# Shaping a minibinder against an anti-sigma factor

The starting design is a helical, 65-residue minibinder that rests its first and third helices against an anti-sigma factor from an Actinomycetota bacterium.

Target sequence, possibly one domain of the protein: MEETENQIHVELPVKKEYARLLRLIVSGVASRMNFDLDGVDDLKIAVEEAYLMAMRGKVNSPLKTSFDMMADRLQITFQGTTRSQAGTEDQKENFGNFILDAVVDEMEINQSNTDFNVRMVKYL

Starting binder: RRRRSRRRRRQIRKIIKLLKKYVSAKTRRILEPLLDALDSAGDDEEVMRAIFRRVVRIYRDFFFN

The two are predicted to dock like this:
């Protein structure tokens, strides 16, 4: 596994109160990368939504997150494990897709009976 | 940048229309003017972003509060 000096990893419990912490973290990361105010706001909305998707999917604690600060973009990944059935029959999950598509430039959402993975990219 | 703005407007519209299926009549009366305002906003990014924030708040209050 290759180390990178421009990557921040955060592991968090999957509990409602920690969504606000992720919002603060991404604000700091995005501001350091010189995203404008609107871009920072979009990224805050994005991480809150991805975290809520993890909660809806009953993802096990901890949720693993990474912030990959690249020259022209920020890549954020959420990874966790889950215990079956969650999210596969719930049409309400479409809200998350619509919200993320509105605020990030690229997204990939993979949610199975055992795994939760969300990848988000926003260009400067 | 106009492509991103148009994509954002489309997704906000989808969110509003989907929310109207789940929320009370009181909340629908709040959403209808927002949809009209979105359609009237044109290229005003500040207005569009304000509408988006209100829609996301309504969505989160309904499903997570």
């Amino acid at each position: 596994m290759e180390e990178t000096e421009n990557q921040i990893h955060v592991e968090l419990p999957v509990k409602k109160e920690y969504a606000r912490l992720l919002r603060l973290i991404v604000s700091g990361v995005a501001s350091r990368m010189n995203f404008d105010l609107d871009g920072v706001d979009d990224l805050k909305i994005a991480v809150e939504e991805a975290y809520l998707m993890a909660m809806r999917g009953k993802v096990n604690s901890p949720l693993k997150t990474s912030f990959d600060m690249m020259a022209d973009r920020l890549q954020i990944t959420f990874q966790g494990t889950t215990r079956s059935q969650a999210g596969t029959e719930d049409q309400k999950e479409n809200f998350g897709n619509f919200i993320l598509d509105a605020v990030v430039d690229e997204m990939e959402i993979n949610q199975s009976n055992t795994d939760f993975n969300v990848r988000m990219v926003k260009y400067l | 940048r106009r492509r991103r703005s148009r994509r954002r407007r489309r997704q906000i519209r989808k969110i509003i229309k989907l929310l109207k299926k789940y929320v009370s009549a009181k909340t629908r009366r709040i959403l209808e003017p927002l949809l009209d305002a979105l359609d009237s906003a044109g290229d005003d990014e500040e207005v569009m972003r304000a509408i988006f924030r209100r829609v996301v708040r309504i969505y989160r209050d309904f499903f997570f509060n």

Binder helix 1 runs along target F95, F98, I99 and A102, with its N-terminal arginines near target D42, D101 and D105. Helix 3 shares this hydrophobic surface and extends arginines toward target D38, D41, D42, E48 and E49.

All structures and outcomes here are a model's predictions, not laboratory measurements. Each step mutates the best design so far, called the reference, and is compared with it. Mutations are always in the binder.

## Step 1. R4H/L19F

Binder R4 forms a salt bridge with target D105, and L19 rests on target F95. Relative to the reference, R4H/L19F is predicted to reduce binding sharply.

H4 finds no lasting partner. F19 still meets target F95, but binder I15 loses that ring. Either the missing charge pair or crowding by phenylalanine could be responsible.

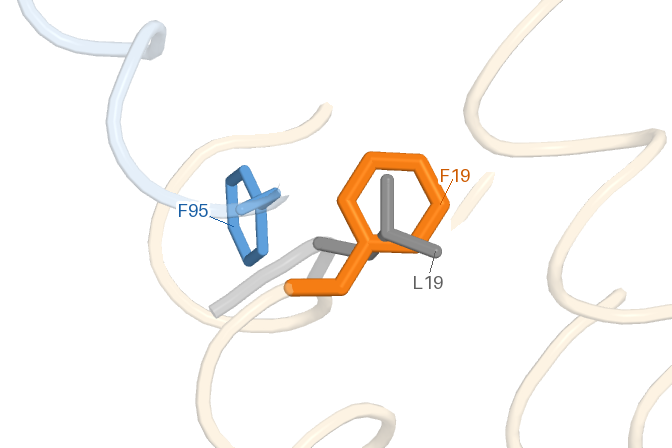
L19F beside target F95, with the old side chain gray, the new one orange and the target blue. Throughout, dashed lines are the polar contacts of just the one model drawn; a bond that most other predictions lack is treated as absent in the text.

## Step 2. R49Q/F64L

Binder R49 pairs with target D38, D41 and D42. F64 lies against target L52 and R56 and makes a backbone hydrogen bond to target K16. The computed verdict on R49Q/F64L is strongly detrimental.

Q49 only grazes the aspartates, and L64 keeps just target L52. Removing a positive charge from an acidic cluster is a likely cost, though position 64 may contribute.

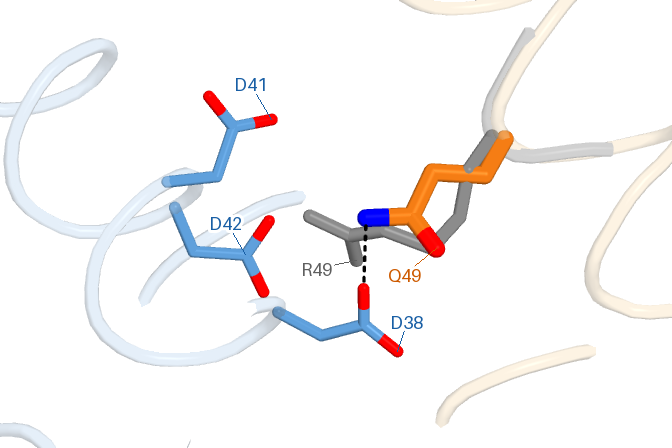
R49Q with target D38, D41 and D42.

## Step 3. Q11N/F64Y

Binder Q11 touches target F98 and A102 and hydrogen-bonds to target D101, while F64 contacts target K16, L52 and R56. If Q11N/F64Y is introduced, binding is predicted to improve, and this variant becomes the reference.

The shorter N11 retains target F98 and the D101 hydrogen bond, while Y64 keeps only target L52. These contacts do not explain the gain, and neither mutation can be credited alone.

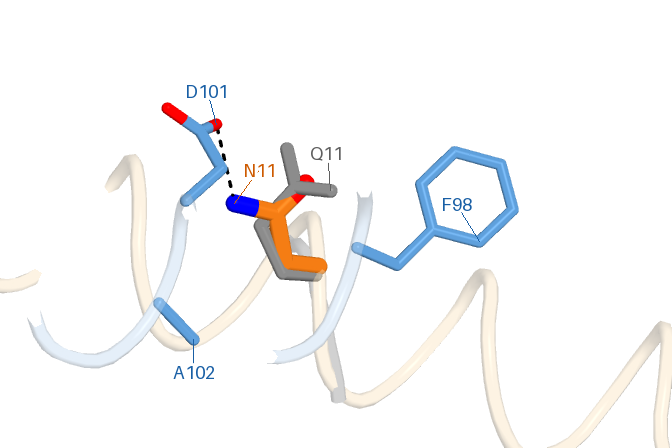
Q11N with target F98, D101 and A102.

## Step 4. K14I/Y59M

Binder K14 leans on target F98. Y59 sits against target E49, F95 and I99 and hydrogen-bonds to target E49 and R56. The modelled outcome of K14I/Y59M is a loss of binding.

I14 still touches target F98. M59 keeps target F95 and I99 but gives up the polar partners. The cost may lie in losing tyrosine's ring and reach, or lysine's charge near an acidic target.

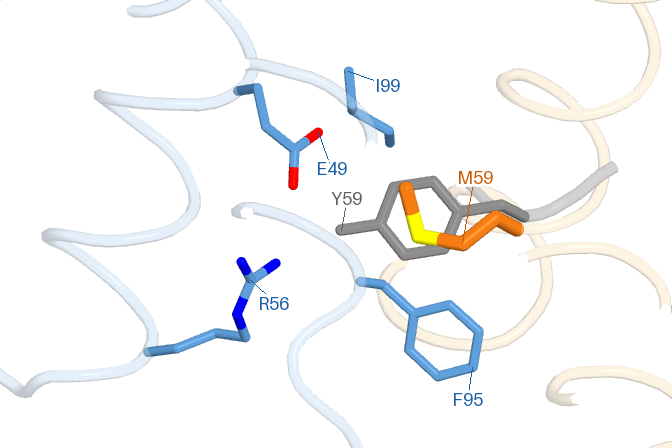
Y59M with target E49, R56, F95 and I99.

## Step 5. I15V/R60G

Binder I15 nestles among target F95, F98 and I99. R60 forms salt bridges with target E48 and E49 and contacts target L52 and the I45 backbone. One would expect I15V/R60G to bind far more weakly than the reference.

The variant cannot be placed reliably on the target, so its contacts are unknown. Glycine removes the charged side chain and tends to destabilize helices, which may compound the effect of a smaller residue at 15.

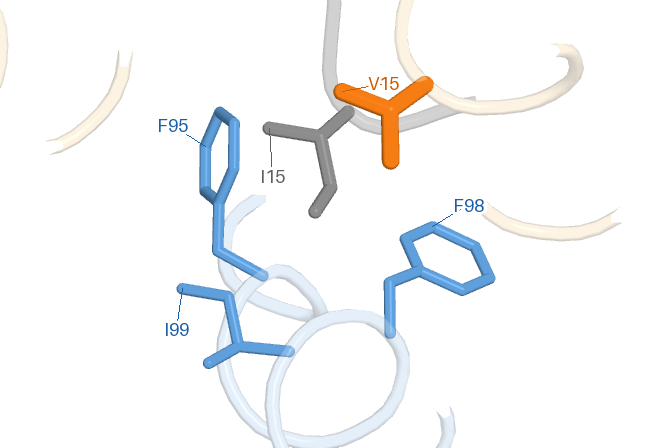
I15V, laid onto the reference pose, with target F95, F98 and I99.

## Step 6. R7H/N11H

Binder R7 pairs with target D101 and hydrogen-bonds to the backbone of target V104, while N11 contacts target F98 and D101. The predicted effect of R7H/N11H is to reduce binding greatly.

H11 preserves a hydrogen bond to target D101 but trades target F98 for A102. H7 scarcely reaches the aspartate, suggesting that a short, mostly neutral histidine replaces this arginine poorly.

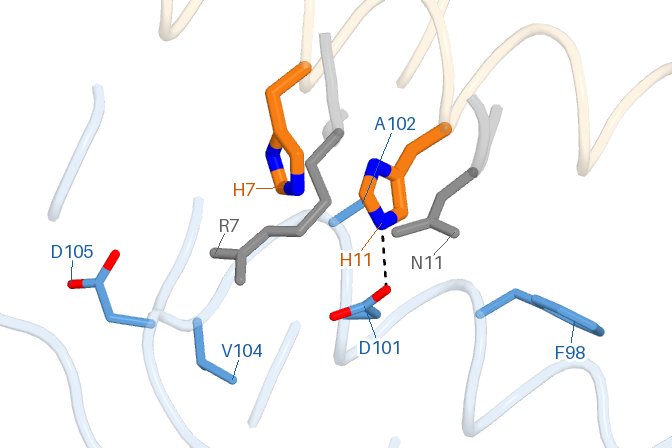
R7H and N11H with target F98, D101, A102, V104 and D105.

## Step 7. Y22M/R49I

Binder Y22 touches target F95, and R49 engages target D38, D41 and D42. For Y22M/R49I, the modelled verdict is severely detrimental.

M22 stays on target F95, whereas I49 has no persistent contact. As in step 2, the aspartates lose a positive partner, the likeliest cause, although neither step changes R49 alone.

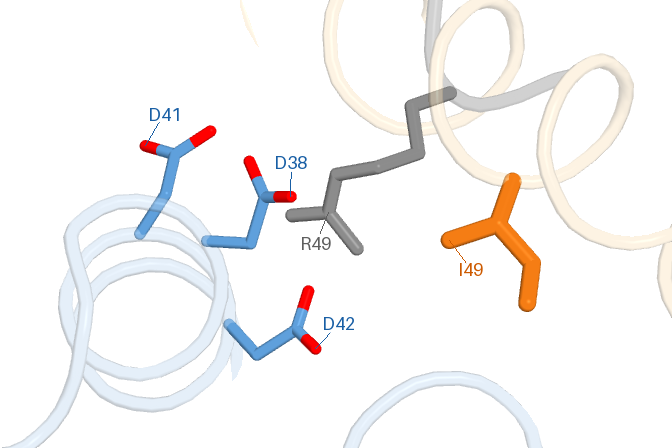
R49I with target D38, D41 and D42.

## Step 8. R7S/I15V

Binder R7 holds target D101 and the V104 backbone, and I15 contacts target F95, F98 and I99. With R7S/I15V in the binder, binding is expected to weaken.

S7 merely brushes target D101, and V15 falls short of target I99. Both shortenings plausibly matter. The milder loss here suggests that I15V alone does not account for step 5.

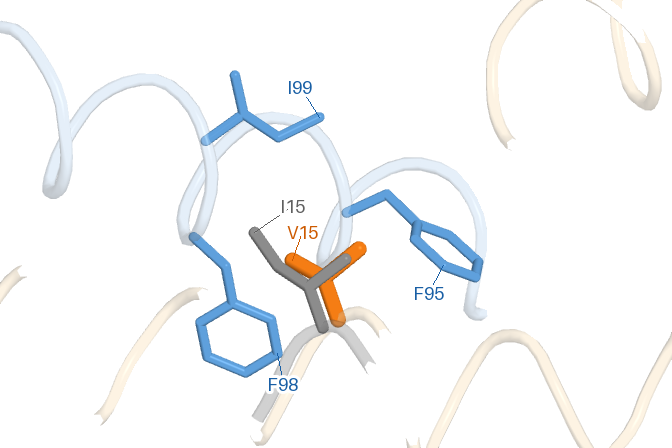
I15V with target F95, F98 and I99.

## Step 9. L18M/L19F

Both binder leucines lie on target F95, and L18 also meets target F98. The outcome of L18M/L19F is a large loss in predicted binding.

M18 keeps its partners and adds target N94, but F19 hardly meets target F95. Binder I15 loses that ring, as in step 1, so phenylalanine at 19 probably disturbs the neighbouring packing.

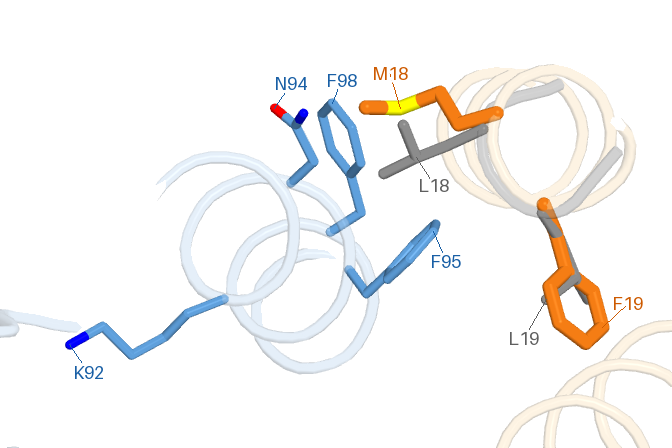
L18M and L19F with target K92, N94, F95 and F98.

## Step 10. N11A/Y59F

Binder N11 hydrogen-bonds to target D101, and Y59 to target E49 and R56. One would expect N11A/Y59F to bind about as tightly as the reference, which is retained.

Those hydrogen bonds vanish. A11 touches target A102, F59 keeps target F95 and I99, and binder R7 picks up target D105. The bonds appear dispensable or compensated, which points to the lost ring or K14I as the trouble in step 4.

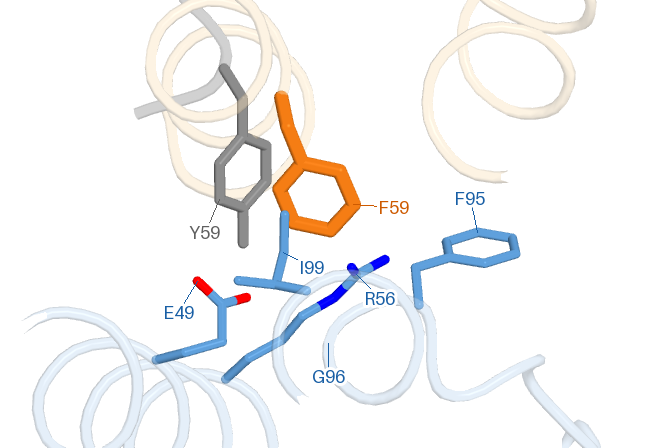
Y59F with target E49, R56, F95 and I99.

## Step 11. R53H/F62T

Binder R53 forms a salt bridge with target D41, while F62 has no regular target partner. Relative to the reference, R53H/F62T improves predicted binding, and both mutations are carried forward.

H53 hydrogen-bonds to target D41 and lies against target I45; T62 stays off the interface. A compact polar ring may suit this border between acidic and hydrophobic surface, but an indirect effect of T62 is also possible.

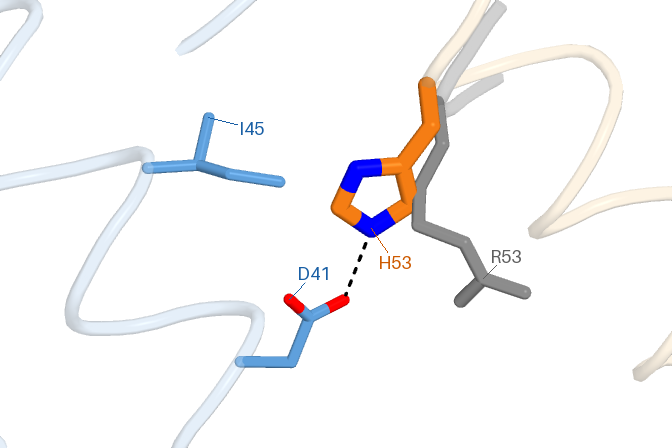
R53H with target D41 and I45.

## Step 12. S5T/K14N

Binder S5 makes no sustained contact, and K14 rests on target F98. The computed verdict on S5T/K14N is inconsequential, so the reference stands.

T5 remains unengaged, and N14 still meets target F98. Position 14 apparently does not need a positive charge.

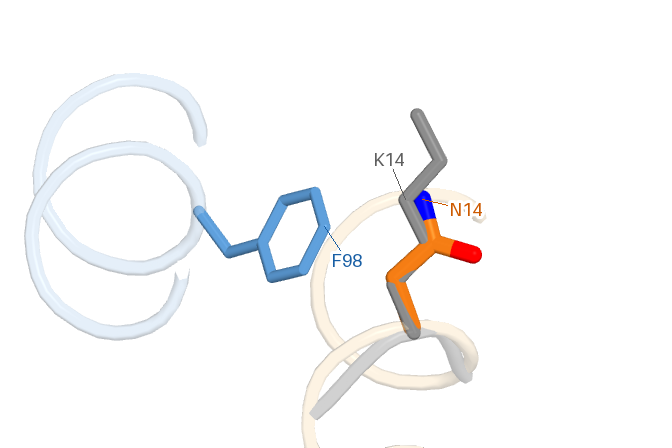
K14N with target F98.

## Step 13. I15L/R60H

Binder I15 touches target F95, F98 and I99, while R60 spans target I45, E48, E49 and L52. If I15L/R60H is introduced, modelled binding weakens.

L15 keeps the same partners, but H60 retains only target L52. The lost salt bridges and backbone hydrogen bond are the likelier cause, consistent with step 5.

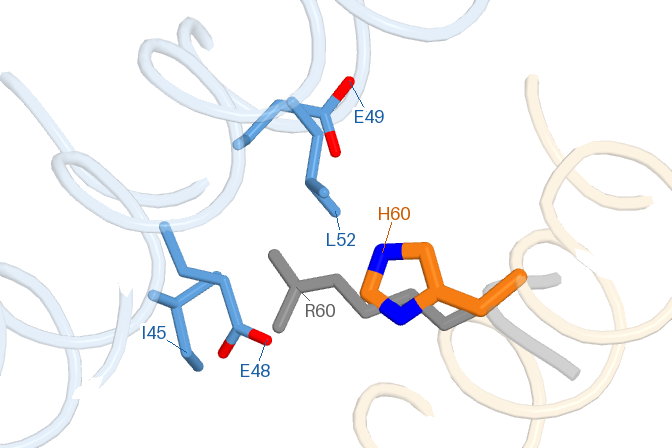
R60H with target I45, E48, E49 and L52.

## Step 14. R7K/K14N

Binder R7 pairs with target D101 and hydrogen-bonds to the target backbone at D101 and V104; K14 touches target F98. The predicted outcome of R7K/K14N is essentially no change, and the reference stays.

K7 preserves the salt bridge and the bond to target V104, and N14 keeps target F98. Set beside histidine and serine, lysine suggests that position 7 needs length and positive charge.

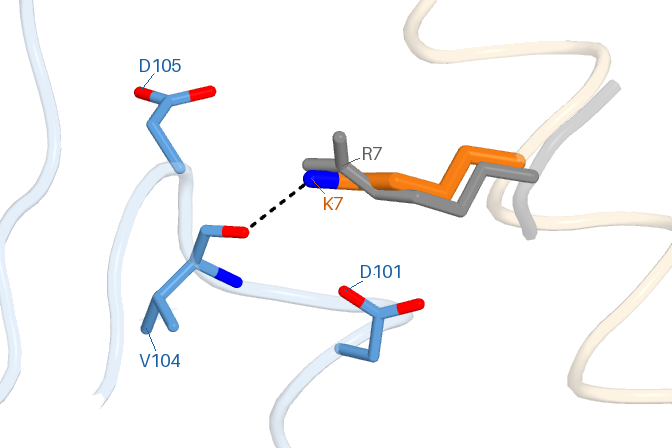
R7K with target D101, V104 and D105.

## Step 15. N11S/Y22E

Binder N11 contacts target F98, D101 and A102, and Y22 lies on target F95. One would expect N11S/Y22E to bind more weakly than the reference.

S11 loses target F98 but still hydrogen-bonds to target D101. E22 leaves target F95 and sits near target E93. Since alanine is tolerated at 11 in step 10, charge repulsion and lost packing at 22 seem the better explanation.

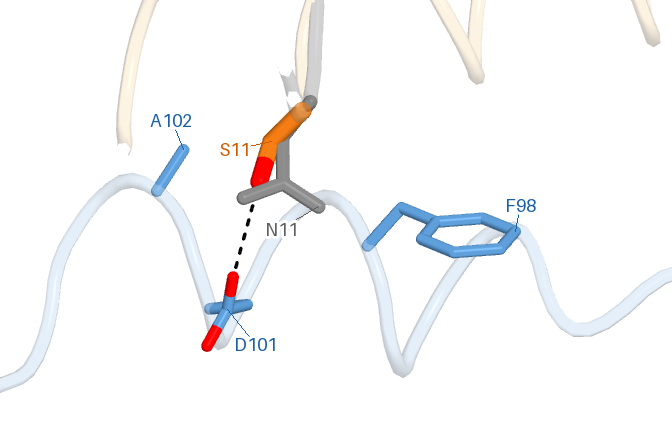
N11S with target F98, D101 and A102.

## Step 16. I15W/L18W

Binder I15 fits against target F95, F98 and I99, and L18 currently touches target Q91 and F95. What I15W/L18W does to predicted binding is reduce it steeply.

W15 keeps the same partners and W18 hydrogen-bonds to target E93, but the binder shifts and its R4 loses the salt bridge to target D105. The tryptophans are probably too bulky for the original fit.

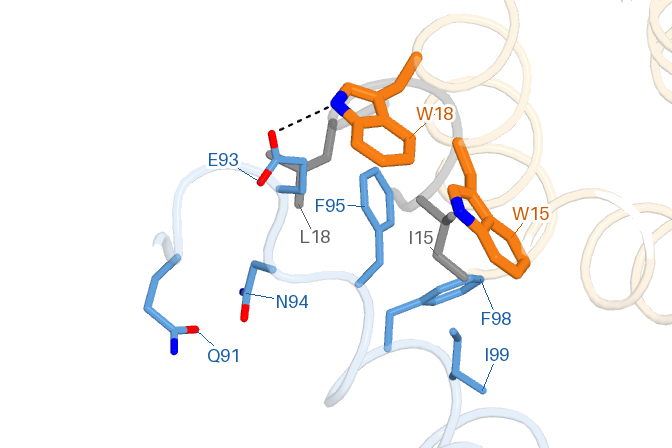
I15W and L18W with target Q91, E93, F95, F98 and I99.

## Step 17. R8M/R9K

Binder R8 pairs with target D42 and hydrogen-bonds to the backbone of target A102, close to the positive target K122. R9 has no stable contact. The computed verdict on R8M/R9K is beneficial, making it the reference.

M8 settles against target A102, and K9 remains unengaged. Binder L18 regains target F98, while R49 loses its salt bridge to target D41. Nonpolar packing and relief from repulsion may outweigh the lost polar bonds, though the mutations are not tested separately.

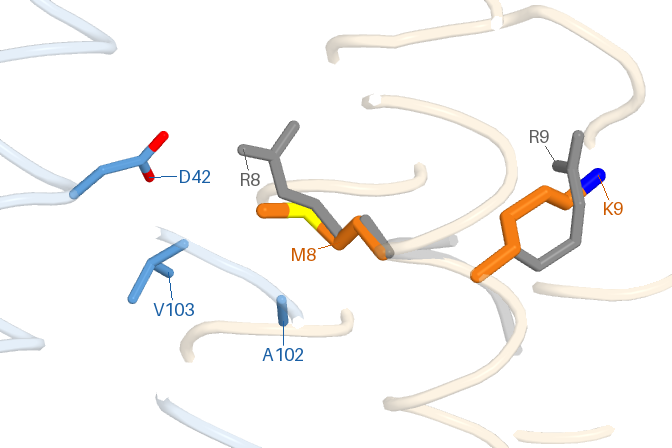
R8M and R9K with target D42, A102 and V103.

## Step 18. M8I/F63I

Binder M8 rests on target A102, and F63 on target F95. If M8I/F63I is introduced, binding is predicted to weaken greatly.

I63 still meets target F95, but I8 only skims target A102. Binder R4 and R7 lose their salt bridges to target D105 and D101. A β-branched residue at 8 may unseat the start of helix 1, and losing the ring at 63 may add to the cost.

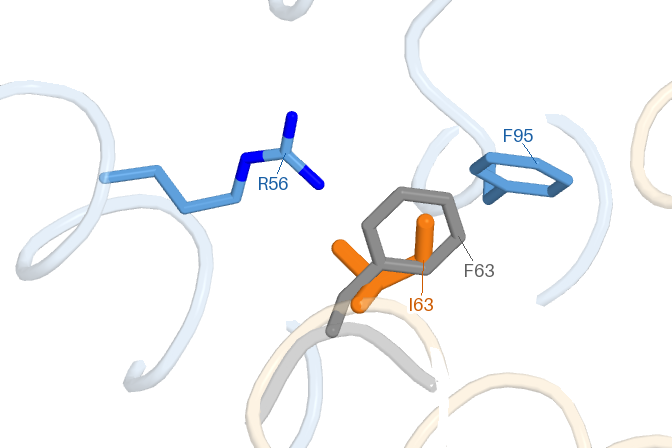
F63I with target R56 and F95.

## What this target wants

The best design comes from step 17. It carries R8M/R9K/Q11N/R53H/F62T/F64Y and is predicted to bind far better than the start, with a confidently modelled interface.

Final binder: RRRRSRRMKRNIRKIIKLLKKYVSAKTRRILEPLLDALDSAGDDEEVMRAIFHRVVRIYRDTFYN

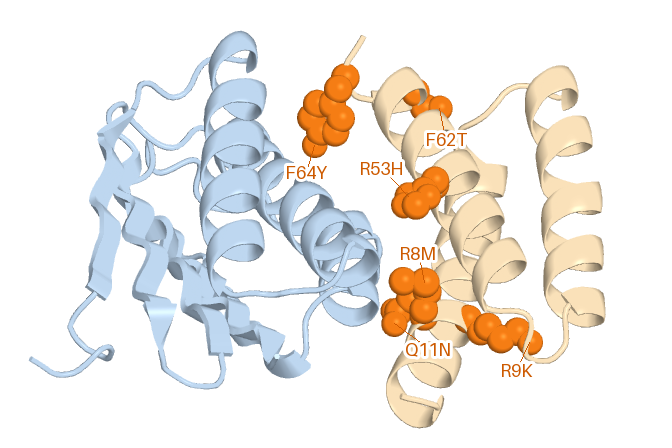
The final complex, with the target pale blue, the binder pale orange and side chains that differ from the start as orange spheres.

Because every step pairs mutations, preferences at single positions are inferences. The predictions favor hydrophobic cover over target F95, F98 and I99: medium aliphatic side chains at binder 15, 18 and 19, and probably aromatic rings at 22, 59 and 63. Binder F52, never varied, covers target I45, A102 and V103.

Around this core, they favor long, positive side chains: binder R4 at target D105, arginine or lysine at binder 7 for target D101, binder R49 at target D38 and D42, and binder R60 at target E48 and E49. Not every salt bridge is needed, since the best design has methionine at 8 and histidine at 53. Binder 11 accepts asparagine or alanine, and 14 lysine or asparagine.

The predictions argue against bulky aromatics at binder 15, 18 and 19, an acid at 22 beside target E93, isoleucines at 8 and 63 together, and short or neutral replacements for the arginines at 4, 7, 49 and 60.